Engineer: The target is Cysteine proteinase inhibitor 5-like, from Cucumis: MASDPVPGAGGYTPVKDPQSPHMKELAEWAVAEYNKKEGTHLRFVCILECESQIVEGVNYRFILKANDEKANEGNYEAIVWEKTWEDFKELVYFKQLLLSES

The starting nanobody, numbered sequentially rather than by an antibody scheme, is: QVQLVESGGGLVQPGGSLRLSCAASGFSIDDDDVVFQGWFRQAPGQGLEAVAAIDADGSYIYYADSVKGRFTISRDNSKNTLYLQMNSLRAEDTAVYYCAAEAFTTDGSGWGGKYWGQGTLVTVSS

Backbone model:
Amino acid sequence: MASDPVPGAGGYTPVKDPQSPHMKELAEWAVAEYNKKEGTHLRFVCILECESQIVEGVNYRFILKANDEKANEGNYEAIVWEKTWEDFKELVYFKQLLLSES
Amino acid sequence: QVQLVESGGGLVQPGGSLRLSCAASGFSIDDDDVVFQGWFRQAPGQGLEAVAAIDADGSYIYYADSVKGRFTISRDNSKNTLYLQMNSLRAEDTAVYYCAAEAFTTDGSGWGGKYWGQGTLVTVSS
Repeated sequence: MASDPVPGAGGYTPVKDPQSPHMKELAEWAVAEYNKKEGTHLRFVCILECESQIVEGVNYRFILKANDEKANEGNYEAIVWEKTWEDFKELVYFKQLLLSES
Repeated sequence: QVQLVESGGGLVQPGGSLRLSCAASGFSIDDDDVVFQGWFRQAPGQGLEAVAAIDADGSYIYYADSVKGRFTISRDNSKNTLYLQMNSLRAEDTAVYYCAAEAFTTDGSGWGGKYWGQGTLVTVSS
């Protein structure tokens, strides 16, 4: 419990290179995993922001852009917990970001 | 060329202490590209367990529940060395201890990736 990844917990710092092949792979995987879990058809577009946090492994927090099946563009927050020594990743959090004025 | 070299393992009695060292070369342990650096262990017949980890600027530290209060991760950037101070050792701490680091880059520098030391054996026994 105390060692579990927690969305929004302190200790996130910007990833120096959010556009690295590994970051893109994780972000694409996060969208695909969300689609599988929820029965949706989001199409990954790009990473807008990426942060990392040390846990048992690394939490990567993405702000990413994706289109729904009707081509509506949206911004999403995703958190992926990765333990690369186990070839393990888990989608911990995925939510569409809503503008306060809309 | 990136290398991690562990030292400091050995035989110690229960209740004793050891300090493990991990000397890094080929990168700076405070480099912003480093997303993980820490200590893992593997006991005979068991899987690999993350023991302690620290981020690049040293602000955030993870400890496994089994070692909290007994082990301390630290580093000396001037010596490019990561440490694990192990106090109040128990038989269950017997394992090969590995130092690891992970970094990601996009510029094709080639130094990014996942790196492991060769391990140092810690035996806690009467």

Analyst: All structures and mutation effects here are computed predictions, not measurements.

Engineer: What do D55W and Y60Q in the binder's CDR2 do to complex formation?

Analyst: Complex formation is predicted to be disfavoured, so the starting design remains the template. There, binder D55 rests against target I54, and binder Y60 against target G11. The variant has no reliable pose. Tryptophan may be too bulky beside I54, but its effect can't be separated from the loss of the tyrosine ring.

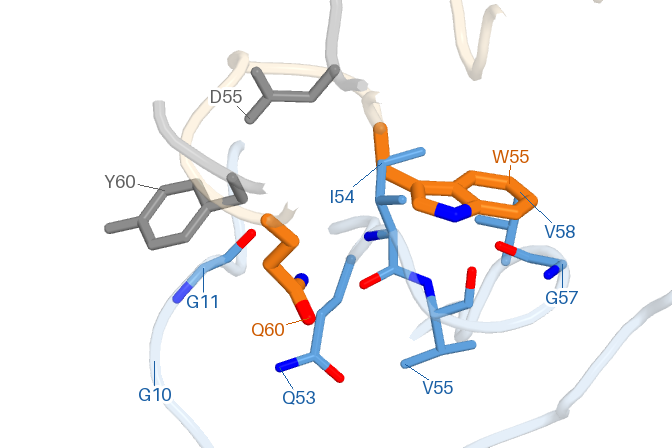
D55W and Y60Q laid onto the template's pose near target G11 and I54, with old side chains gray, new ones orange and target residues blue. Only one of the repeated predictions is pictured each time, with dashes for its possible hydrogen bonds; only those that persist from model to model count as bonds in the text.

Engineer: Would you class E102D with K114I, both in CDR3, as affinity-enhancing, affinity-reducing or neutral?

Analyst: Affinity-reducing, by prediction. Both original residues touch target T84, and E102 hydrogen-bonds to it. Aspartate keeps the charge but may be too short for that bond, while isoleucine replaces a flexible chain with a branched one. The variant can't be placed with confidence, so either could be responsible.

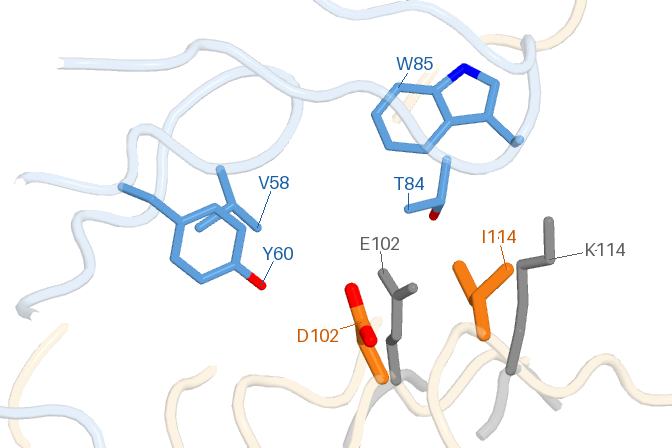
E102D and K114I, with target V58, Y60, T84 and W85.

Engineer: Are V35I in CDR1 and D55N in CDR2 tolerated without loss of affinity?

Analyst: Yes, and predicted affinity even improves, so this design becomes the template. Binder V35 only grazes target I54, V58 and Y60, whereas I35 sits against target V15, V58 and Y60. N55 keeps the contact with target I54 without the negative charge, and binder F36 loses target G57. Fuller packing on a hydrophobic patch is a plausible reason, though either mutation could supply the gain.

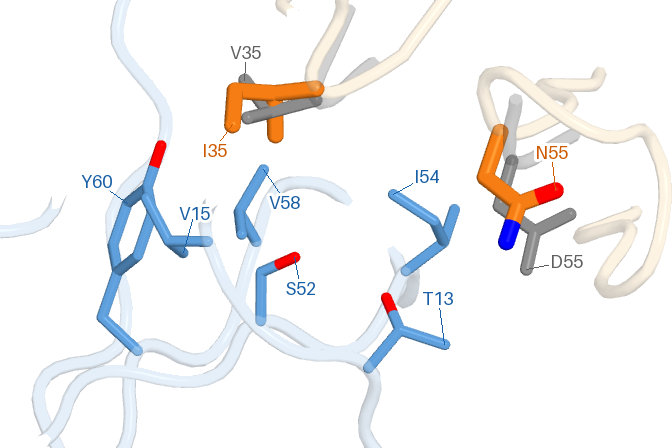
V35I and D55N, with target T13, V15, I54, V58 and Y60.

Engineer: Does the binder gain or lose affinity with Y60D in CDR2 and G112L in CDR3?

Analyst: It is predicted to gain a great deal, and both mutations join the template. Binder Y60 lies against target G11 and T13; D60 instead touches target I54 and hydrogen-bonds to its backbone. L112 reaches target H22, where glycine has no lasting contact. The pose shifts too: binder D33 gains packing against target K16, and binder F104 moves from H22 to target V15 and S20. The backbone bond and the added hydrophobic surface may both help.

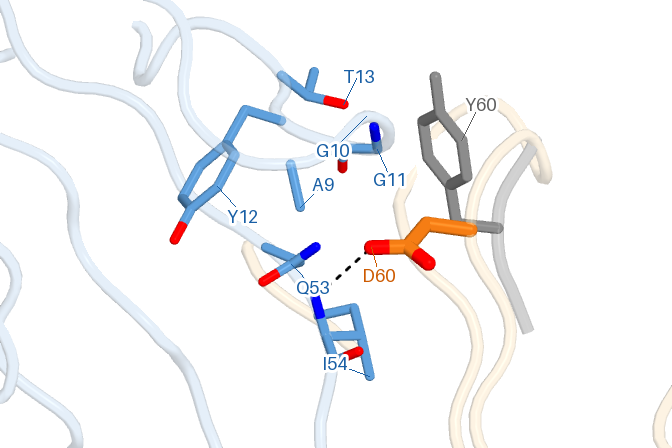
Y60D, with target G11, T13, Q53 and I54.

Engineer: Do D32Y in CDR1 and G110T in CDR3 impair binding?

Analyst: Yes, modelled binding is severely impaired, and no dependable pose emerges. In the template, binder D32 forms a salt bridge with target K16, which tyrosine can't reproduce. Binder G110 skims target D17, S20 and P21, and threonine might crowd that spot or restrict the loop.

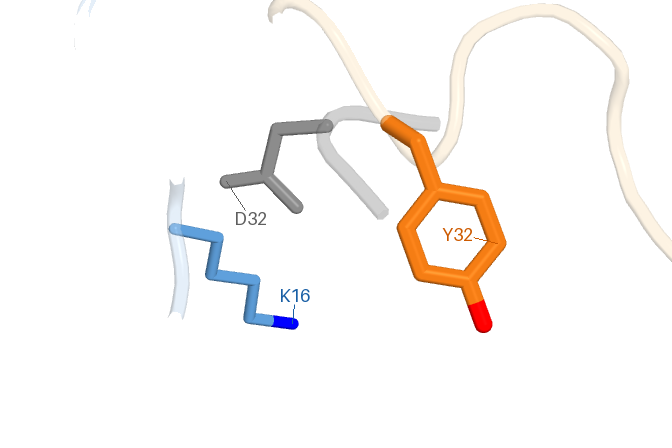
D32Y laid onto the template's pose beside target K16.

Engineer: Is binding stronger or weaker with Y62R in CDR2 and K114S in CDR3?

Analyst: Much weaker, as predicted. Binder Y62 covers target I54, V55 and E56, while arginine misses E56 despite their opposite charges. S114 trades packing against target T84 for a hydrogen bond. Elsewhere, binder A53 gains target I54 and binder G110 bonds to target S20 and H22, but binder A50 and N55 lose target W85 and I54, respectively. The new hydrogen bonds apparently don't make up for the lost packing.

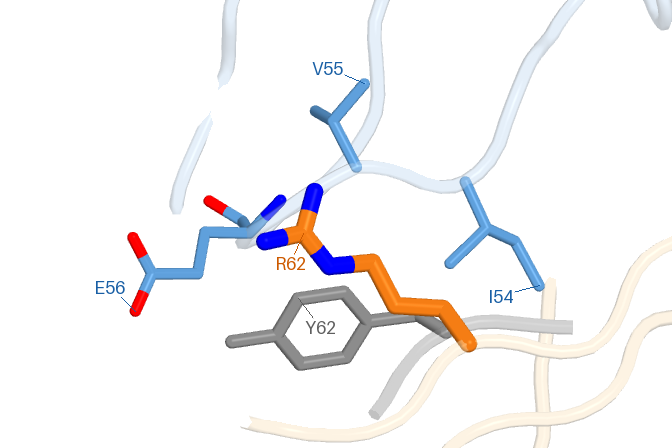
Y62R, with target I54, V55 and E56.

Engineer: What is the outlook for complex formation with L112R alone?

Analyst: It is predicted to be strongly disfavoured. Arginine keeps leucine's contact with target H22, adds a hydrogen bond to it and forms a salt bridge with target E82. Those contacts don't explain the drop. Perhaps stripping water from the charged group costs more than the new bonds return.

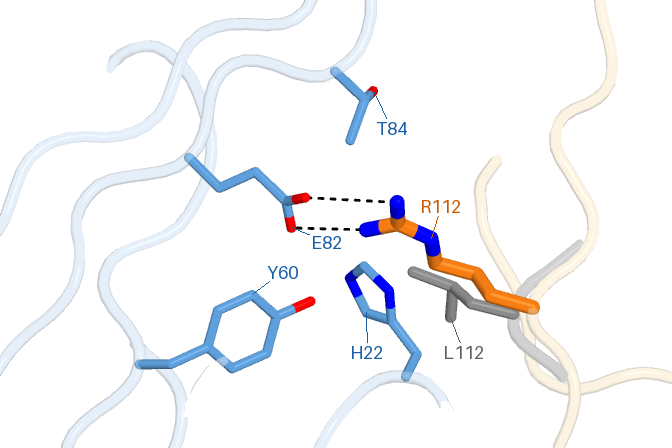
L112R, with target H22, Y60, E82 and T84.

Engineer: Is W111S in CDR3 affinity-enhancing, affinity-reducing or neutral?

Analyst: About neutral in the prediction, and the template keeps W111. The tryptophan leans on target P21, whereas serine makes no steady contact. Binder I35 picks up target Y60, and binder F36 picks up target G57. Either the P21 contact contributes little or these gains offset its loss.

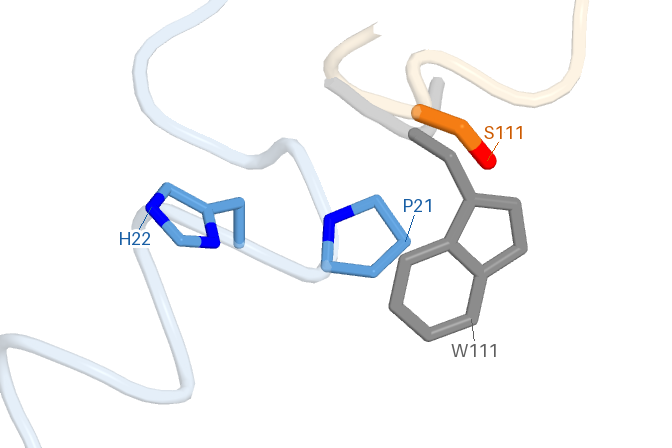
W111S, with target P21 and H22.

Engineer: Can the binder take D32Q and N55Y without losing affinity?

Analyst: No, computed affinity falls sharply, and the pose is uncertain. Glutamine lacks the charge that pairs D32 with target K16. In the template, N55 hydrogen-bonds to target T13 and touches target I54, where a tyrosine ring may not fit. Either mutation could account for the fall.

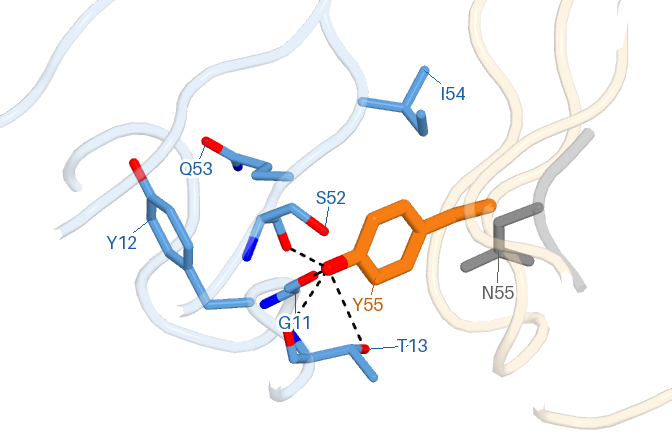
N55Y, with target G11, T13, S52 and I54.

Engineer: Does a design with D60K and W111V gain or lose affinity?

Analyst: It is expected to lose heavily, and it has no trustworthy pose. Lysine reverses the charge and lengthens the side chain where D60 bonds to the backbone of target I54. Valine removes the ring that meets target P21. Since serine is tolerated at binder position 111, D60K is the likelier cause.

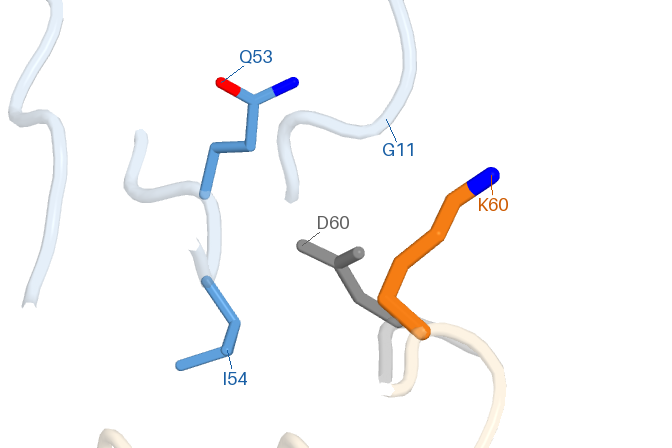
D60K, with target G11, Q53 and I54.

Engineer: Does N55V by itself impair binding?

Analyst: Yes, predicted binding is badly impaired, with no convincing placement on the target. Valine is close to asparagine in size, but its side chain can't hydrogen-bond to target T13, and it branches near the backbone. That suggests this spot beside target I54 needs polarity or a particular loop shape.

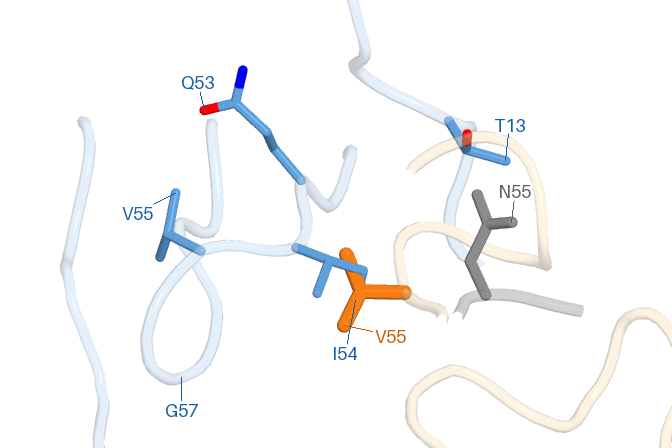
N55V laid onto the template's pose near target T13, Q53 and I54.

Engineer: Stronger or weaker with F104D and W111V, both in CDR3?

Analyst: Neither; predicted binding is about equal, and the template stays. F104 rests on target V15 and S20, while aspartate hydrogen-bonds to S20. V111 loses touch with target P21, the pose shifts, and binder D33 no longer packs against target K16. The new bond may compensate for some of the missing packing.

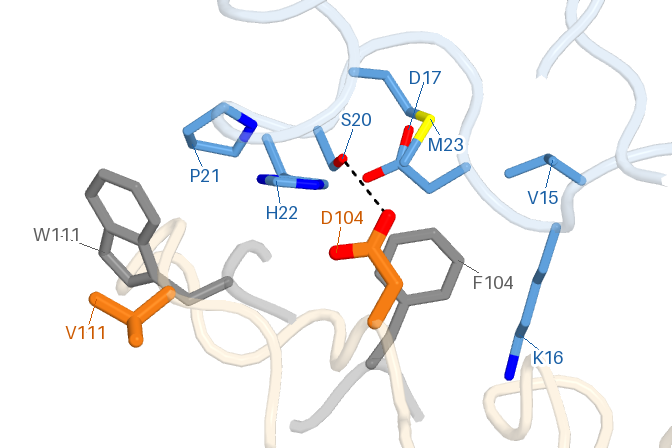
F104D and W111V, with target V15, K16, S20 and P21.

Engineer: How does F104H affect complex formation?

Analyst: It is predicted to disfavour it greatly. Histidine contacts target H22 in place of V15 and S20, and binder F36 gains target G57. Phenylalanine and aspartate both engage S20, so leaving that residue might matter, although the aspartate design also carries W111V. Simply keeping a ring appears insufficient.

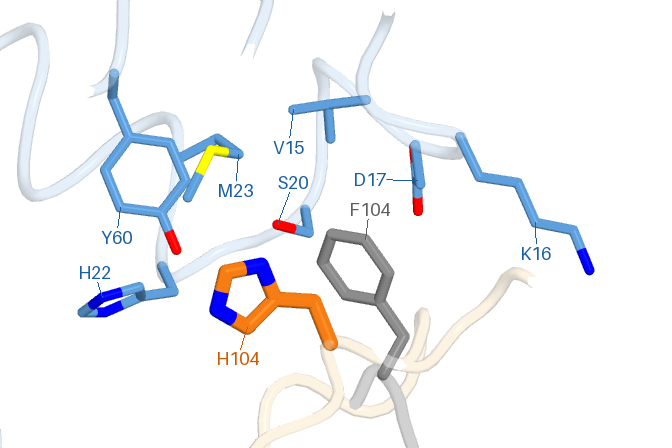
F104H, with target V15, S20, H22 and M23.

Engineer: How would you classify D32K with Y62R for affinity?

Analyst: Strongly affinity-reducing, by prediction, with no reliable pose. Lysine puts a positive charge where D32 pairs with target K16, so repulsion is plausible. Arginine removes the aromatic ring lying across target I54, V55 and E56. Each position also features in an earlier unfavourable pair, but neither mutation is isolated.

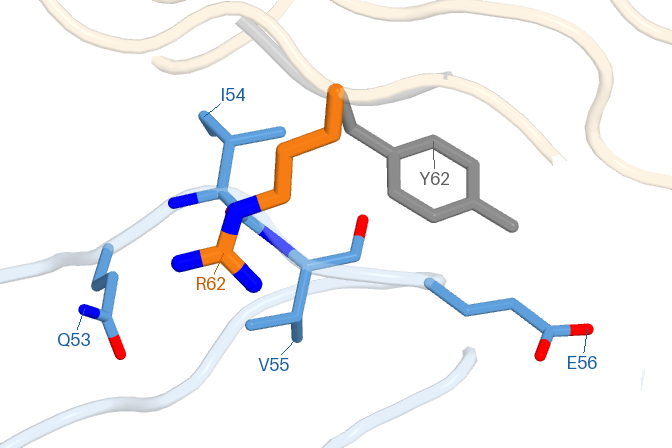
Y62R laid onto the template's pose near target Q53, I54, V55 and E56.

Engineer: Is I35V, restoring the starting residue, tolerated?

Analyst: No, much of the predicted affinity is lost. Both side chains touch target V58, and binder K114 even gains a hydrogen bond to the backbone of target T84, so the contacts don't account for it. This design does isolate position 35, where isoleucine's extra carbon may fill space more completely.

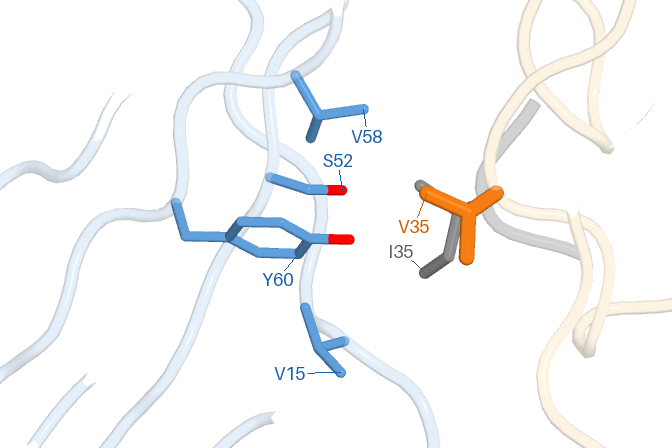
I35V, with target V15, S52, V58 and Y60.

Engineer: Is affinity gained or lost with D60S and L112R?

Analyst: It is lost in the prediction. Serine keeps aspartate's packing and backbone bond at target I54 and adds target G11. R112 again touches and bonds to target H22 and pairs with target E82, now also bonding to target Y60. The drop is milder than with L112R alone, which suggests that a small, neutral hydrogen-bonding residue can serve at binder position 60.

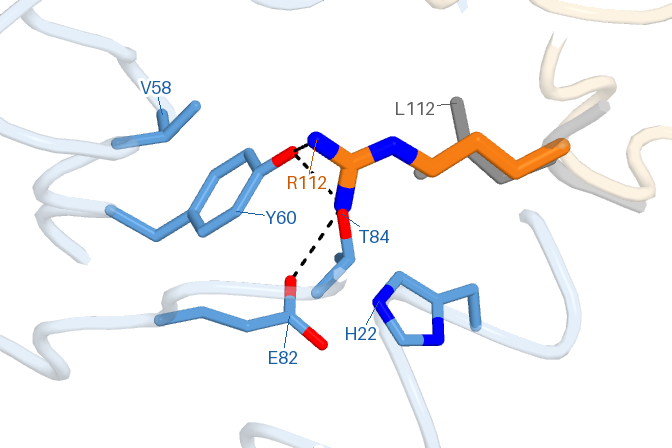
L112R, with target H22, V58, Y60, E82 and T84.

Engineer: Does Q37V in CDR1 impair binding?

Analyst: No, it improves predicted binding and joins the template. Neither glutamine nor valine makes steady contact with the target, so the interface offers no direct explanation. Valine favours strand conformations and might steady the binder around I35 and F36, but that is conjecture.

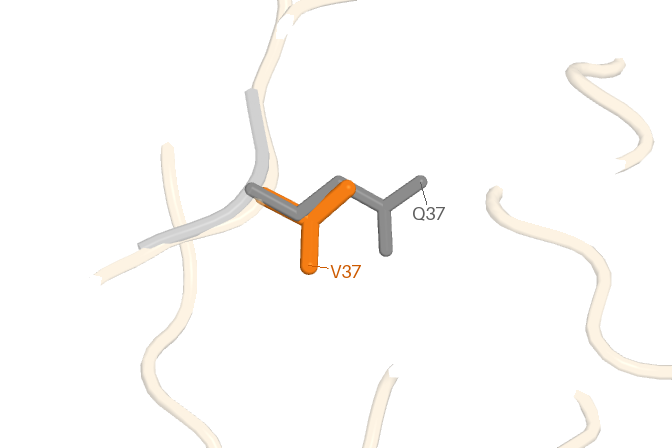
Q37V, with no target residue close enough to be drawn.

Engineer: Stronger or weaker with D60I and G110Y?

Analyst: Far weaker, as modelled, and the pose is unresolved. Isoleucine's side chain can't make the hydrogen bond that aspartate or serine makes to the backbone of target I54. Tyrosine adds a large ring where G110 only brushes target S20 and P21. Either or both could do the damage.

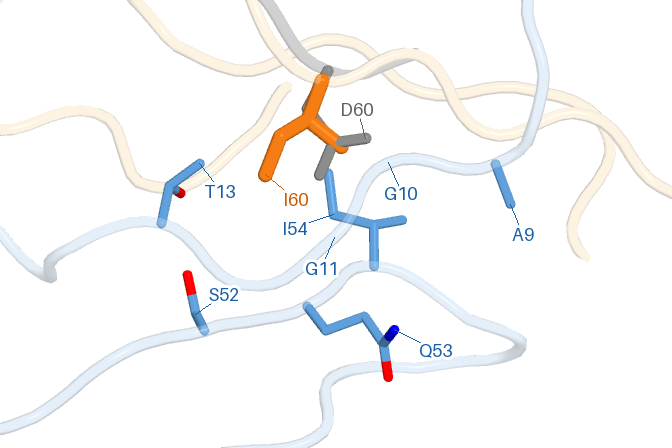
D60I, with target G11, T13, Q53 and I54.

Engineer: Which design ranks highest overall?

Analyst: The one carrying V35I, Q37V, D55N, Y60D and G112L. It is predicted to bind far better than the start, with a confidently modelled interface. Its sequence is: QVQLVESGGGLVQPGGSLRLSCAASGFSIDDDDVIFVGWFRQAPGQGLEAVAAINADGSDIYYADSVKGRFTISRDNSKNTLYLQMNSLRAEDTAVYYCAAEAFTTDGSGWLGKYWGQGTLVTVSS

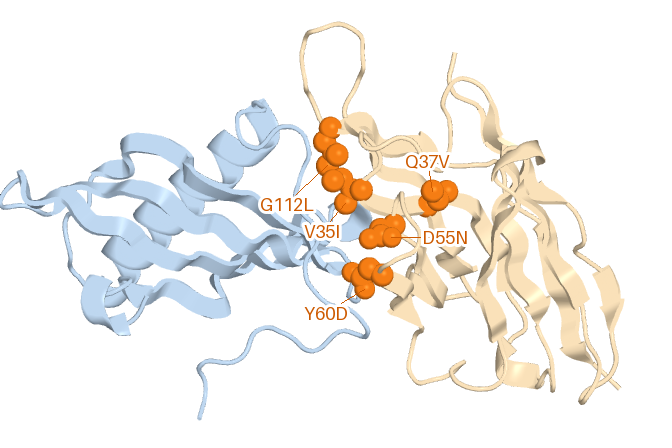
The whole final complex, with the target pale blue, the binder pale orange and side chains that differ from the start as orange spheres.

Engineer: What does this target want from a binder?

Analyst: The predictions favour hydrophobic packing around target I54 and V58, bordered by short polar side chains. Binder I35, F36, A53 and Y62 supply the packing, while N55 bonds to target T13 and D60 to the backbone of target I54. Leucine is favoured at binder position 112, against target H22, and valine at position 37, away from the contacts. Single mutations support I35, V37, N55 and L112; the case for D60 and Y62 rests on pairs.

Acidic binder residues D32 and D33 meet target K16, and binder E102 and K114 hold target T84. The binder's framework residues F40, L48, A50 and W116 surround target W85 with hydrophobic side chains, though no mutation probes them. Binder position 111 appears permissive, and 104 takes phenylalanine or, alongside W111V, aspartate.

The predictions argue against valine at binder positions 35 or 55, histidine at 104 and arginine at 112. Less certainly, they disfavour large rings at 55, lysine or isoleucine at 60, and replacing D32, Y62, E102, G110 or K114. Extra hydrogen bonds or salt bridges alone don't assure better predicted binding.